Design review of a nanobody against a bacterial acyl-CoA thioester hydrolase

The surface that the nanobody covered on this bacterial acyl-CoA thioester hydrolase centred on a β-strand near the N-terminus and the helix beside it. All structures and binding effects described here were predicted by computation, and none was measured at the bench.

Target sequence: MSRLHEVSVEFEVPFHDVDILHIVWHGHYYKYMEYGRTALMRSRGLDVPDLQRLGYASLLVDSHCRYTYPLRYADRVRVDAWFVSVTPRLVVAYRIRNLNQDRCSARGQTILVTTDQEGRLLPETPDALLKYLV

Starting nanobody sequence: EVQLVESGGGLVQPGRSLTLSCAASGFAIIDYRLGWYRQAPGKQRELVAAIDNLGTEYADSVKGRFTISRDNAKNSIYLQMNSLRPEDTALYYCAAIKAIGRQALYYWGQGTQVTVSS

A model of the two together, with the target as the first chain:
Amino acid sequence: MSRLHEVSVEFEVPFHDVDILHIVWHGHYYKYMEYGRTALMRSRGLDVPDLQRLGYASLLVDSHCRYTYPLRYADRVRVDAWFVSVTPRLVVAYRIRNLNQDRCSARGQTILVTTDQEGRLLPETPDALLKYLV
Amino acid sequence: EVQLVESGGGLVQPGRSLTLSCAASGFAIIDYRLGWYRQAPGKQRELVAAIDNLGTEYADSVKGRFTISRDNAKNSIYLQMNSLRPEDTALYYCAAIKAIGRQALYYWGQGTQVTVSS
């Protein structure tokens, strides 16, 4: 399956992400996906300030994460992020990998809709944004 | 907009050579660590060769056969692949890597297929 405009972000699991079970609390995986999504959008010139300047915003409307292997304190983590589709909605897929154990820790997907500056949901990705995504 | 475009892949017989090229746009390659990675079906993407201001790095399986180089004026990197083997068959990706704060950021190309087969 083709990974459109893939980026990767590596970081080390910080102490404050770890819970009493000595693993990363599951909610932080959404934060990790956001690291990847931010890098992905920036690589296209569509970071938050760019969208605002163009008269738009993105609103997350669906997200999921499947957990398959834990992340522990000081593990090296790689988040891969790419577009599955860019219209009518932005669908971004993620892989989160534990680099110390060479294991896939999680897989995920987020779906974002485009809004105007008044917060109205647009039915599809505007042509003005599509030229940055193809 | 950051973009990496690979070219030069194809079908070749064992023992032959190929040169891969990667043209970067949206950033200057001199400020990045550049590399070639490859992924065979069912395997993880692995480093093949990398270059930065400190020098070059090669995977053990390609040392002496592959050479990475860069041309800052053309904002491009290259991979000369000599003495190709069936085991070199893979999708080859160009990558640009930069440390930003506490994170390492990778930009990837779409890949170019290299198939080494009789």

Numbering is sequential along each chain and follows no antibody scheme. In the starting model, the binder's CDR3 loop and the following framework ran along the target strand, with backbone hydrogen bonds joining binder Ala104, Tyr106 and Trp108 to target Glu10, Ser8 and Glu6, respectively. Each variant was made from, and compared with, the working design, meaning the best one up to that point.

1. The Tyr107→Trp mutation in CDR3 was predicted to be affinity-neutral. Tyrosine had rested against target Val7 and Ser43, whereas tryptophan kept only Val7. Elsewhere, binder Gln103 gained contact with target Tyr35, and binder Leu105 with target Val9 and Ala39, which may have offset the loss. Tyr107 was retained.

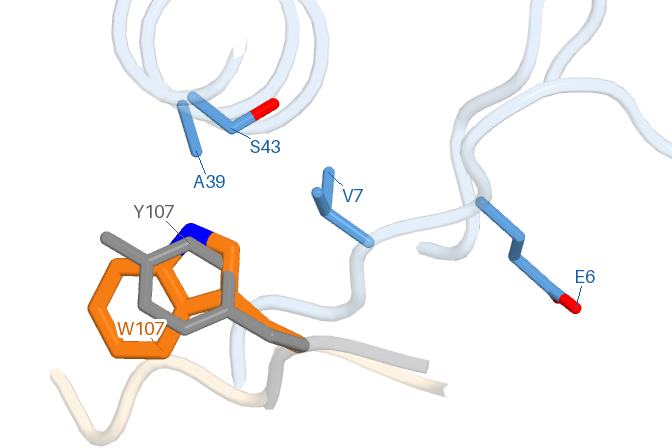
Tyr107→Trp is shown with the old side chain in gray, the new one in orange, and target Glu6, Val7, Ala39 and Ser43 in blue. Dashes in these pictures mark polar contacts in a single prediction; the text counts only contacts that most of the models share.

2. The Tyr106→Leu variant, also in CDR3, was modelled to bind less tightly than the working design. Besides its backbone bond, tyrosine had lain against target Ser8 and Glu10 and hydrogen-bonded to Glu10. The variant could not be placed reliably, but leucine's lack of a flat ring and a polar tip probably suited this polar face poorly.

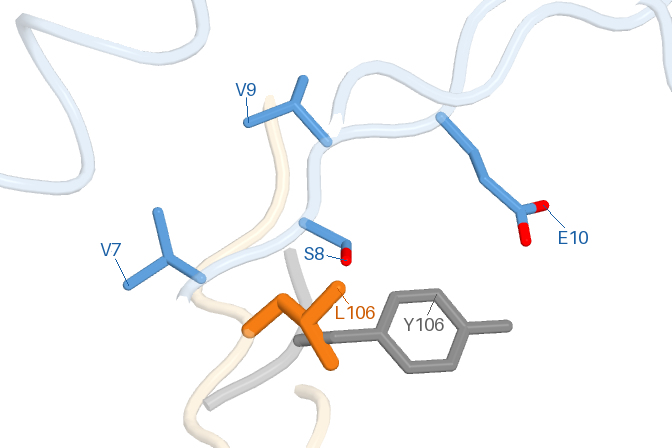
Tyr106→Leu is laid onto the earlier design's pose beside target Val7, Ser8, Val9 and Glu10.

3. The Tyr107→Ala substitution greatly reduced predicted affinity for the target. No dependable binding geometry emerged. A methyl group presumably could not span the space between target Val7 on the strand and Ser43 on the helix, as the tyrosine ring had.

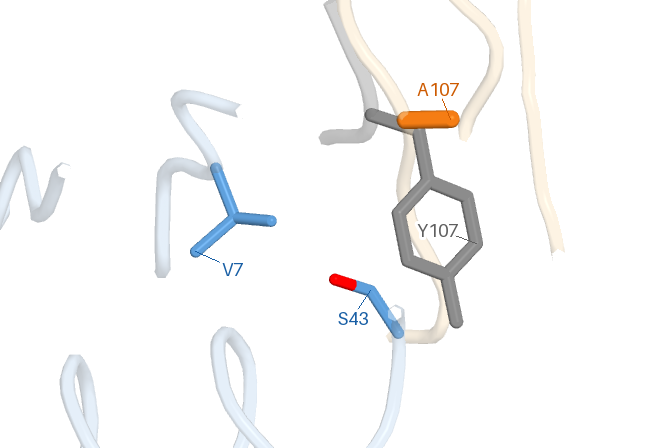
Tyr107→Ala is overlaid on the earlier pose with target Val7 and Ser43.

4. Introducing Gln103→Phe in CDR3 gave tighter computed binding. Glutamine had touched only target Val9, while phenylalanine also reached Phe11 and the helix residue Tyr35. A nonpolar ring likely matched this largely hydrophobic, aromatic patch better than an amide did. This variant became the working design.

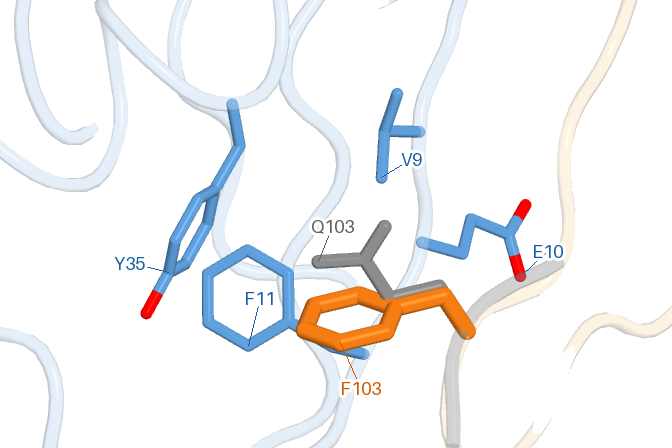
Gln103→Phe is shown with target Val9, Glu10, Phe11 and Tyr35.

5. For the modelled complex, Leu105→Lys in CDR3 was a strongly affinity-reducing change. Leucine had only grazed target Ser8, Val9 and Ala39, and the lysine variant had no trustworthy placement. The likely cost was putting a charge beside nonpolar side chains with no partner to balance it.

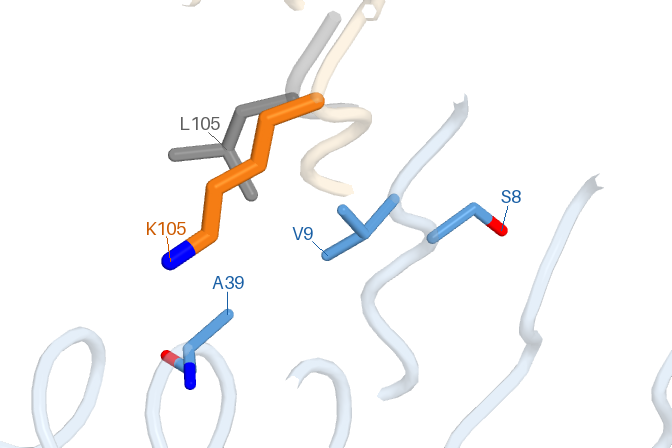
Leu105→Lys is superimposed on the earlier pose near target Ser8, Val9 and Ala39.

6. The Phe103→Tyr variant was predicted to bind far less tightly than the working design. Phenylalanine had nestled among target Val9, Phe11 and Tyr35, but with tyrosine the binder's position became uncertain. Since the two differ only by a hydroxyl, the site may have lacked either room or a hydrogen-bond partner for that group.

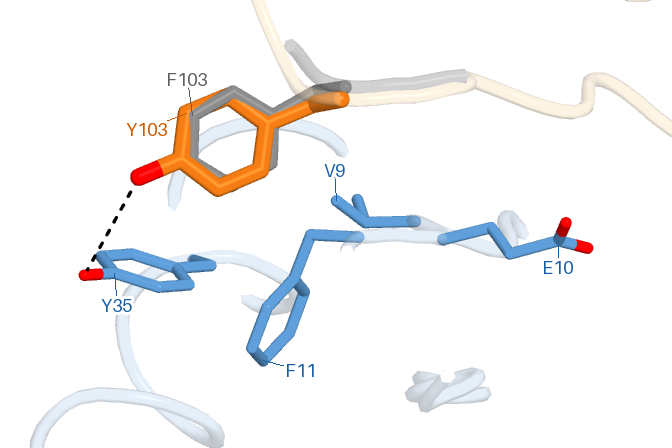
Phe103→Tyr appears beside target Val9, Glu10, Phe11 and Tyr35.

7. The Leu105→Ile substitution enhanced predicted affinity. Leucine's glancing contacts gave way to steady packing against target Val9. Isoleucine branches at its β-carbon, which favors an extended backbone and may have brought nonpolar bulk closer to the target strand. Ile105 joined Phe103 in the working design.

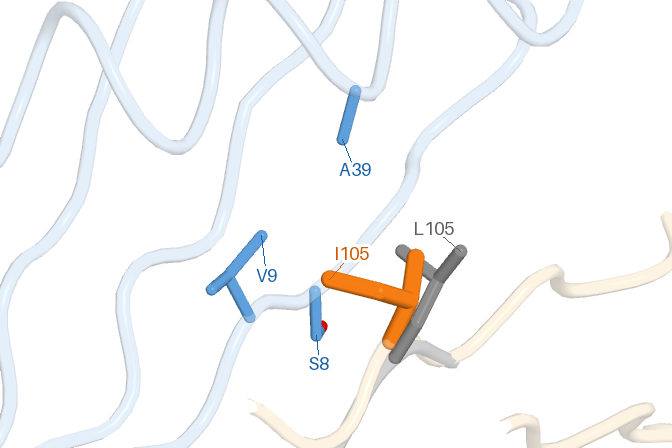
Leu105→Ile is shown with target Ser8, Val9 and Ala39.

8. With Phe103→Gly, computed binding became much looser. The model gave no reliable arrangement for the complex. Glycine left nothing to fill the space by target Val9, Phe11 and Tyr35, and it probably made the loop more flexible as well.

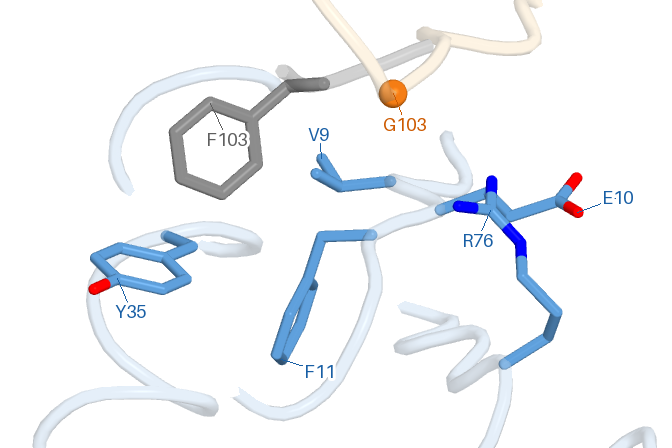
Phe103→Gly is shown with target Val9, Glu10, Phe11, Tyr35 and Arg76.

9. The Phe103→Arg mutation was predicted to be a strongly affinity-reducing change. Its contacts could not be established with confidence. Arginine is large, but its flexible chain and charged end were presumably poor substitutes for a phenyl ring against target Val9, Phe11 and Tyr35.

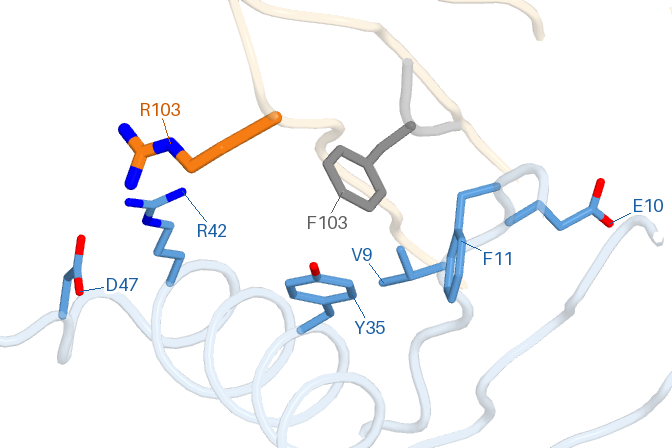
Phe103→Arg is laid onto the earlier pose among target residues including Val9, Phe11, Tyr35, Arg42 and Asp47.

10. The Ala104→Ile variant, in CDR3, was modelled to bind more tightly than the working design. Both residues made the same backbone hydrogen bond with target Glu10, so the contacts did not explain the gain. One possibility is that β-branching steadied the extended shape needed for strand pairing. Ile104 was carried forward.

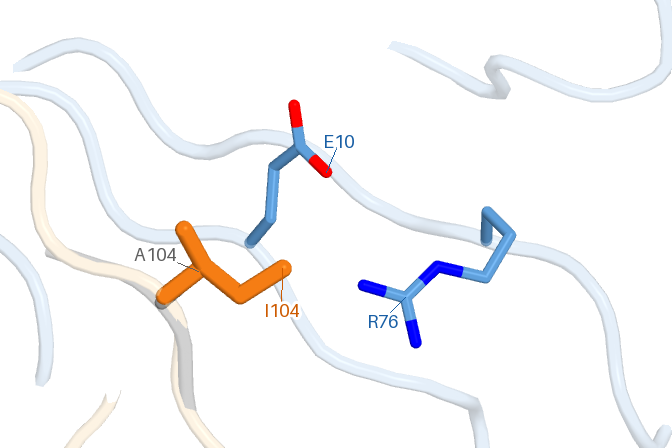
Ala104→Ile appears beside target Glu10 and Arg76.

11. The Tyr106→His substitution reduced predicted affinity. Histidine preserved the backbone bond to target Ser8 but lost the packing against Ser8 and Glu10 and the hydrogen bond to Glu10, perhaps because its smaller ring fell short. A new contact between binder Ile105 and target Ala39 did not make up the difference.

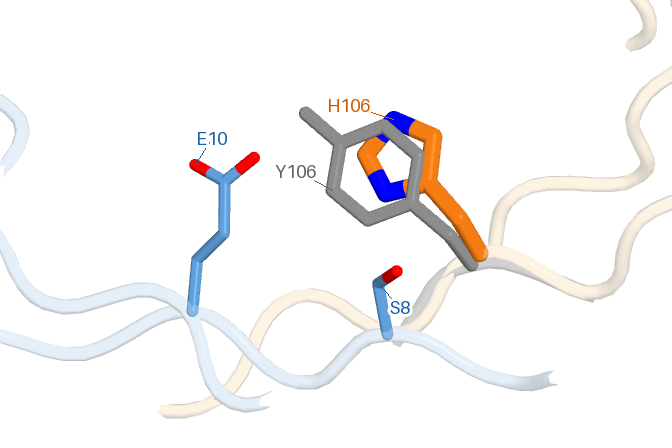
Tyr106→His is shown with target Ser8 and Glu10.

12. Introducing Ile30→Thr in CDR1 left computed binding about the same. Neither residue made lasting contact with the target, which probably explains why a smaller, more polar side chain mattered little. The working design kept Ile30.

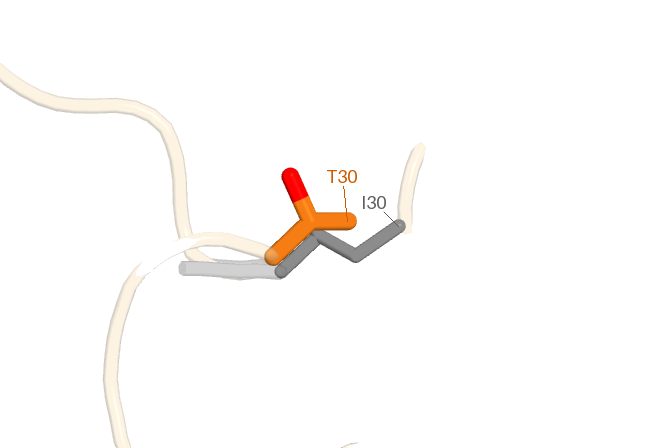
Ile30→Thr is shown with no target residue near enough to be drawn.

13. In the modelled complex, Tyr106→Arg was an affinity-reducing change. Arginine kept the backbone bond to target Ser8 and formed a salt bridge with Glu10, while binder Ile105 again reached target Ala39. Tyrosine's close fit over Ser8 and Glu10 was lost, however, suggesting that a charge pair was worth less here than a ring that both packed and hydrogen-bonded.

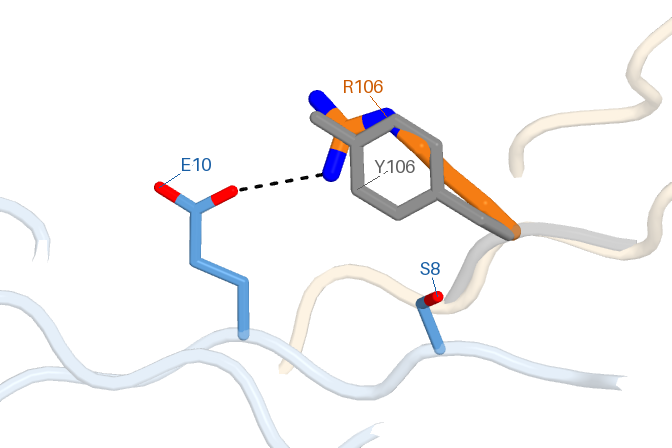
Tyr106→Arg appears beside target Ser8 and Glu10.

14. The Ile104→Thr variant was predicted to bind about as tightly as the working design. The backbone bond to target Glu10 persisted. Threonine is more polar than isoleucine but also β-branched, supporting the inference that backbone preference mattered more here than hydrophobicity. Ile104 stayed.

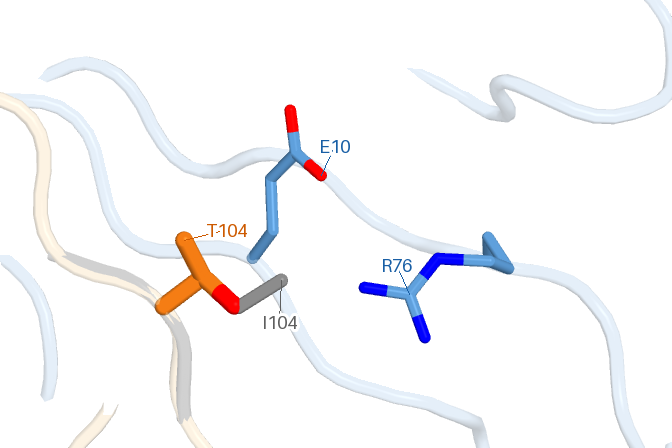
Ile104→Thr is shown with target Glu10 and Arg76.

15. The Phe103→Arg substitution, now made alongside Ile104, again greatly reduced predicted affinity. Phenylalanine's fit against target Val9, Phe11 and Tyr35 gave way to an uncertain binding mode. The altered neighbor apparently could not compensate for a charge at this patch, and Phe103 remained.

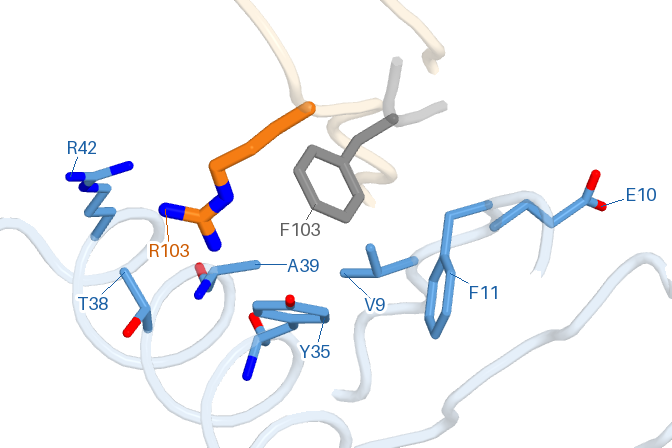
Phe103→Arg is overlaid on the earlier pose among target residues including Val9, Phe11, Tyr35, Thr38 and Arg42.

The best design overall combined Gln103→Phe, Ala104→Ile and Leu105→Ile. It had a confidently modelled interface and was predicted to bind far more tightly than the starting nanobody.

Final nanobody sequence: EVQLVESGGGLVQPGRSLTLSCAASGFAIIDYRLGWYRQAPGKQRELVAAIDNLGTEYADSVKGRFTISRDNAKNSIYLQMNSLRPEDTALYYCAAIKAIGRFIIYYWGQGTQVTVSS

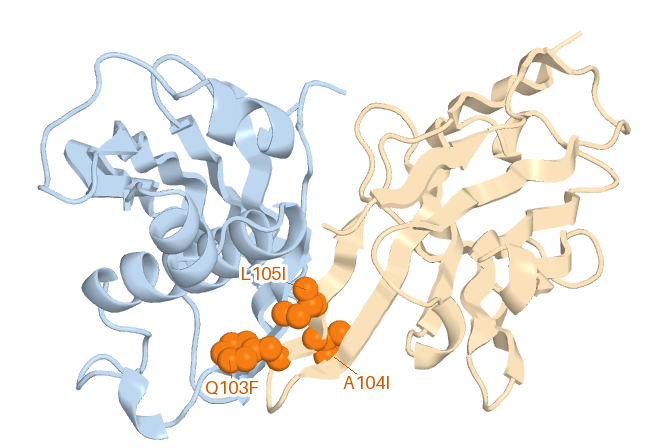
The whole final complex is shown with the target in pale blue, the binder in pale orange, and side chains that differ from the start as orange spheres.

Several binder residues that were never varied also made contacts in this model, so their individual worth remained unknown. Arg102 hydrogen-bonded to target Tyr35 and the Glu12 backbone, while Trp108 lay against target Glu6 and Val7 and hydrogen-bonded to Ser8. Binder Arg45 formed a salt bridge with target Glu6 but sat near the like charge of Arg3. Binder Gln44 engaged target Arg97, and the binder's N-terminus met target Ser43 and Arg44.

Overall, the predictions favored a CDR3 that paired its backbone with the target strand at Ser8 and Glu10 and filled the space toward the helix with nonpolar or aromatic side chains. On the binder, that meant phenylalanine at 103, isoleucine at 105 and a large aromatic at 107, either tyrosine or tryptophan. Between them, the models favored β-branched isoleucine or threonine at 104, and tyrosine at 106 over leucine, histidine or arginine. The changes to avoid most, given their predicted cost, were a positive charge at 103 or 105, a hydroxyl on the ring at 103, and loss of the ring at 103 or 107.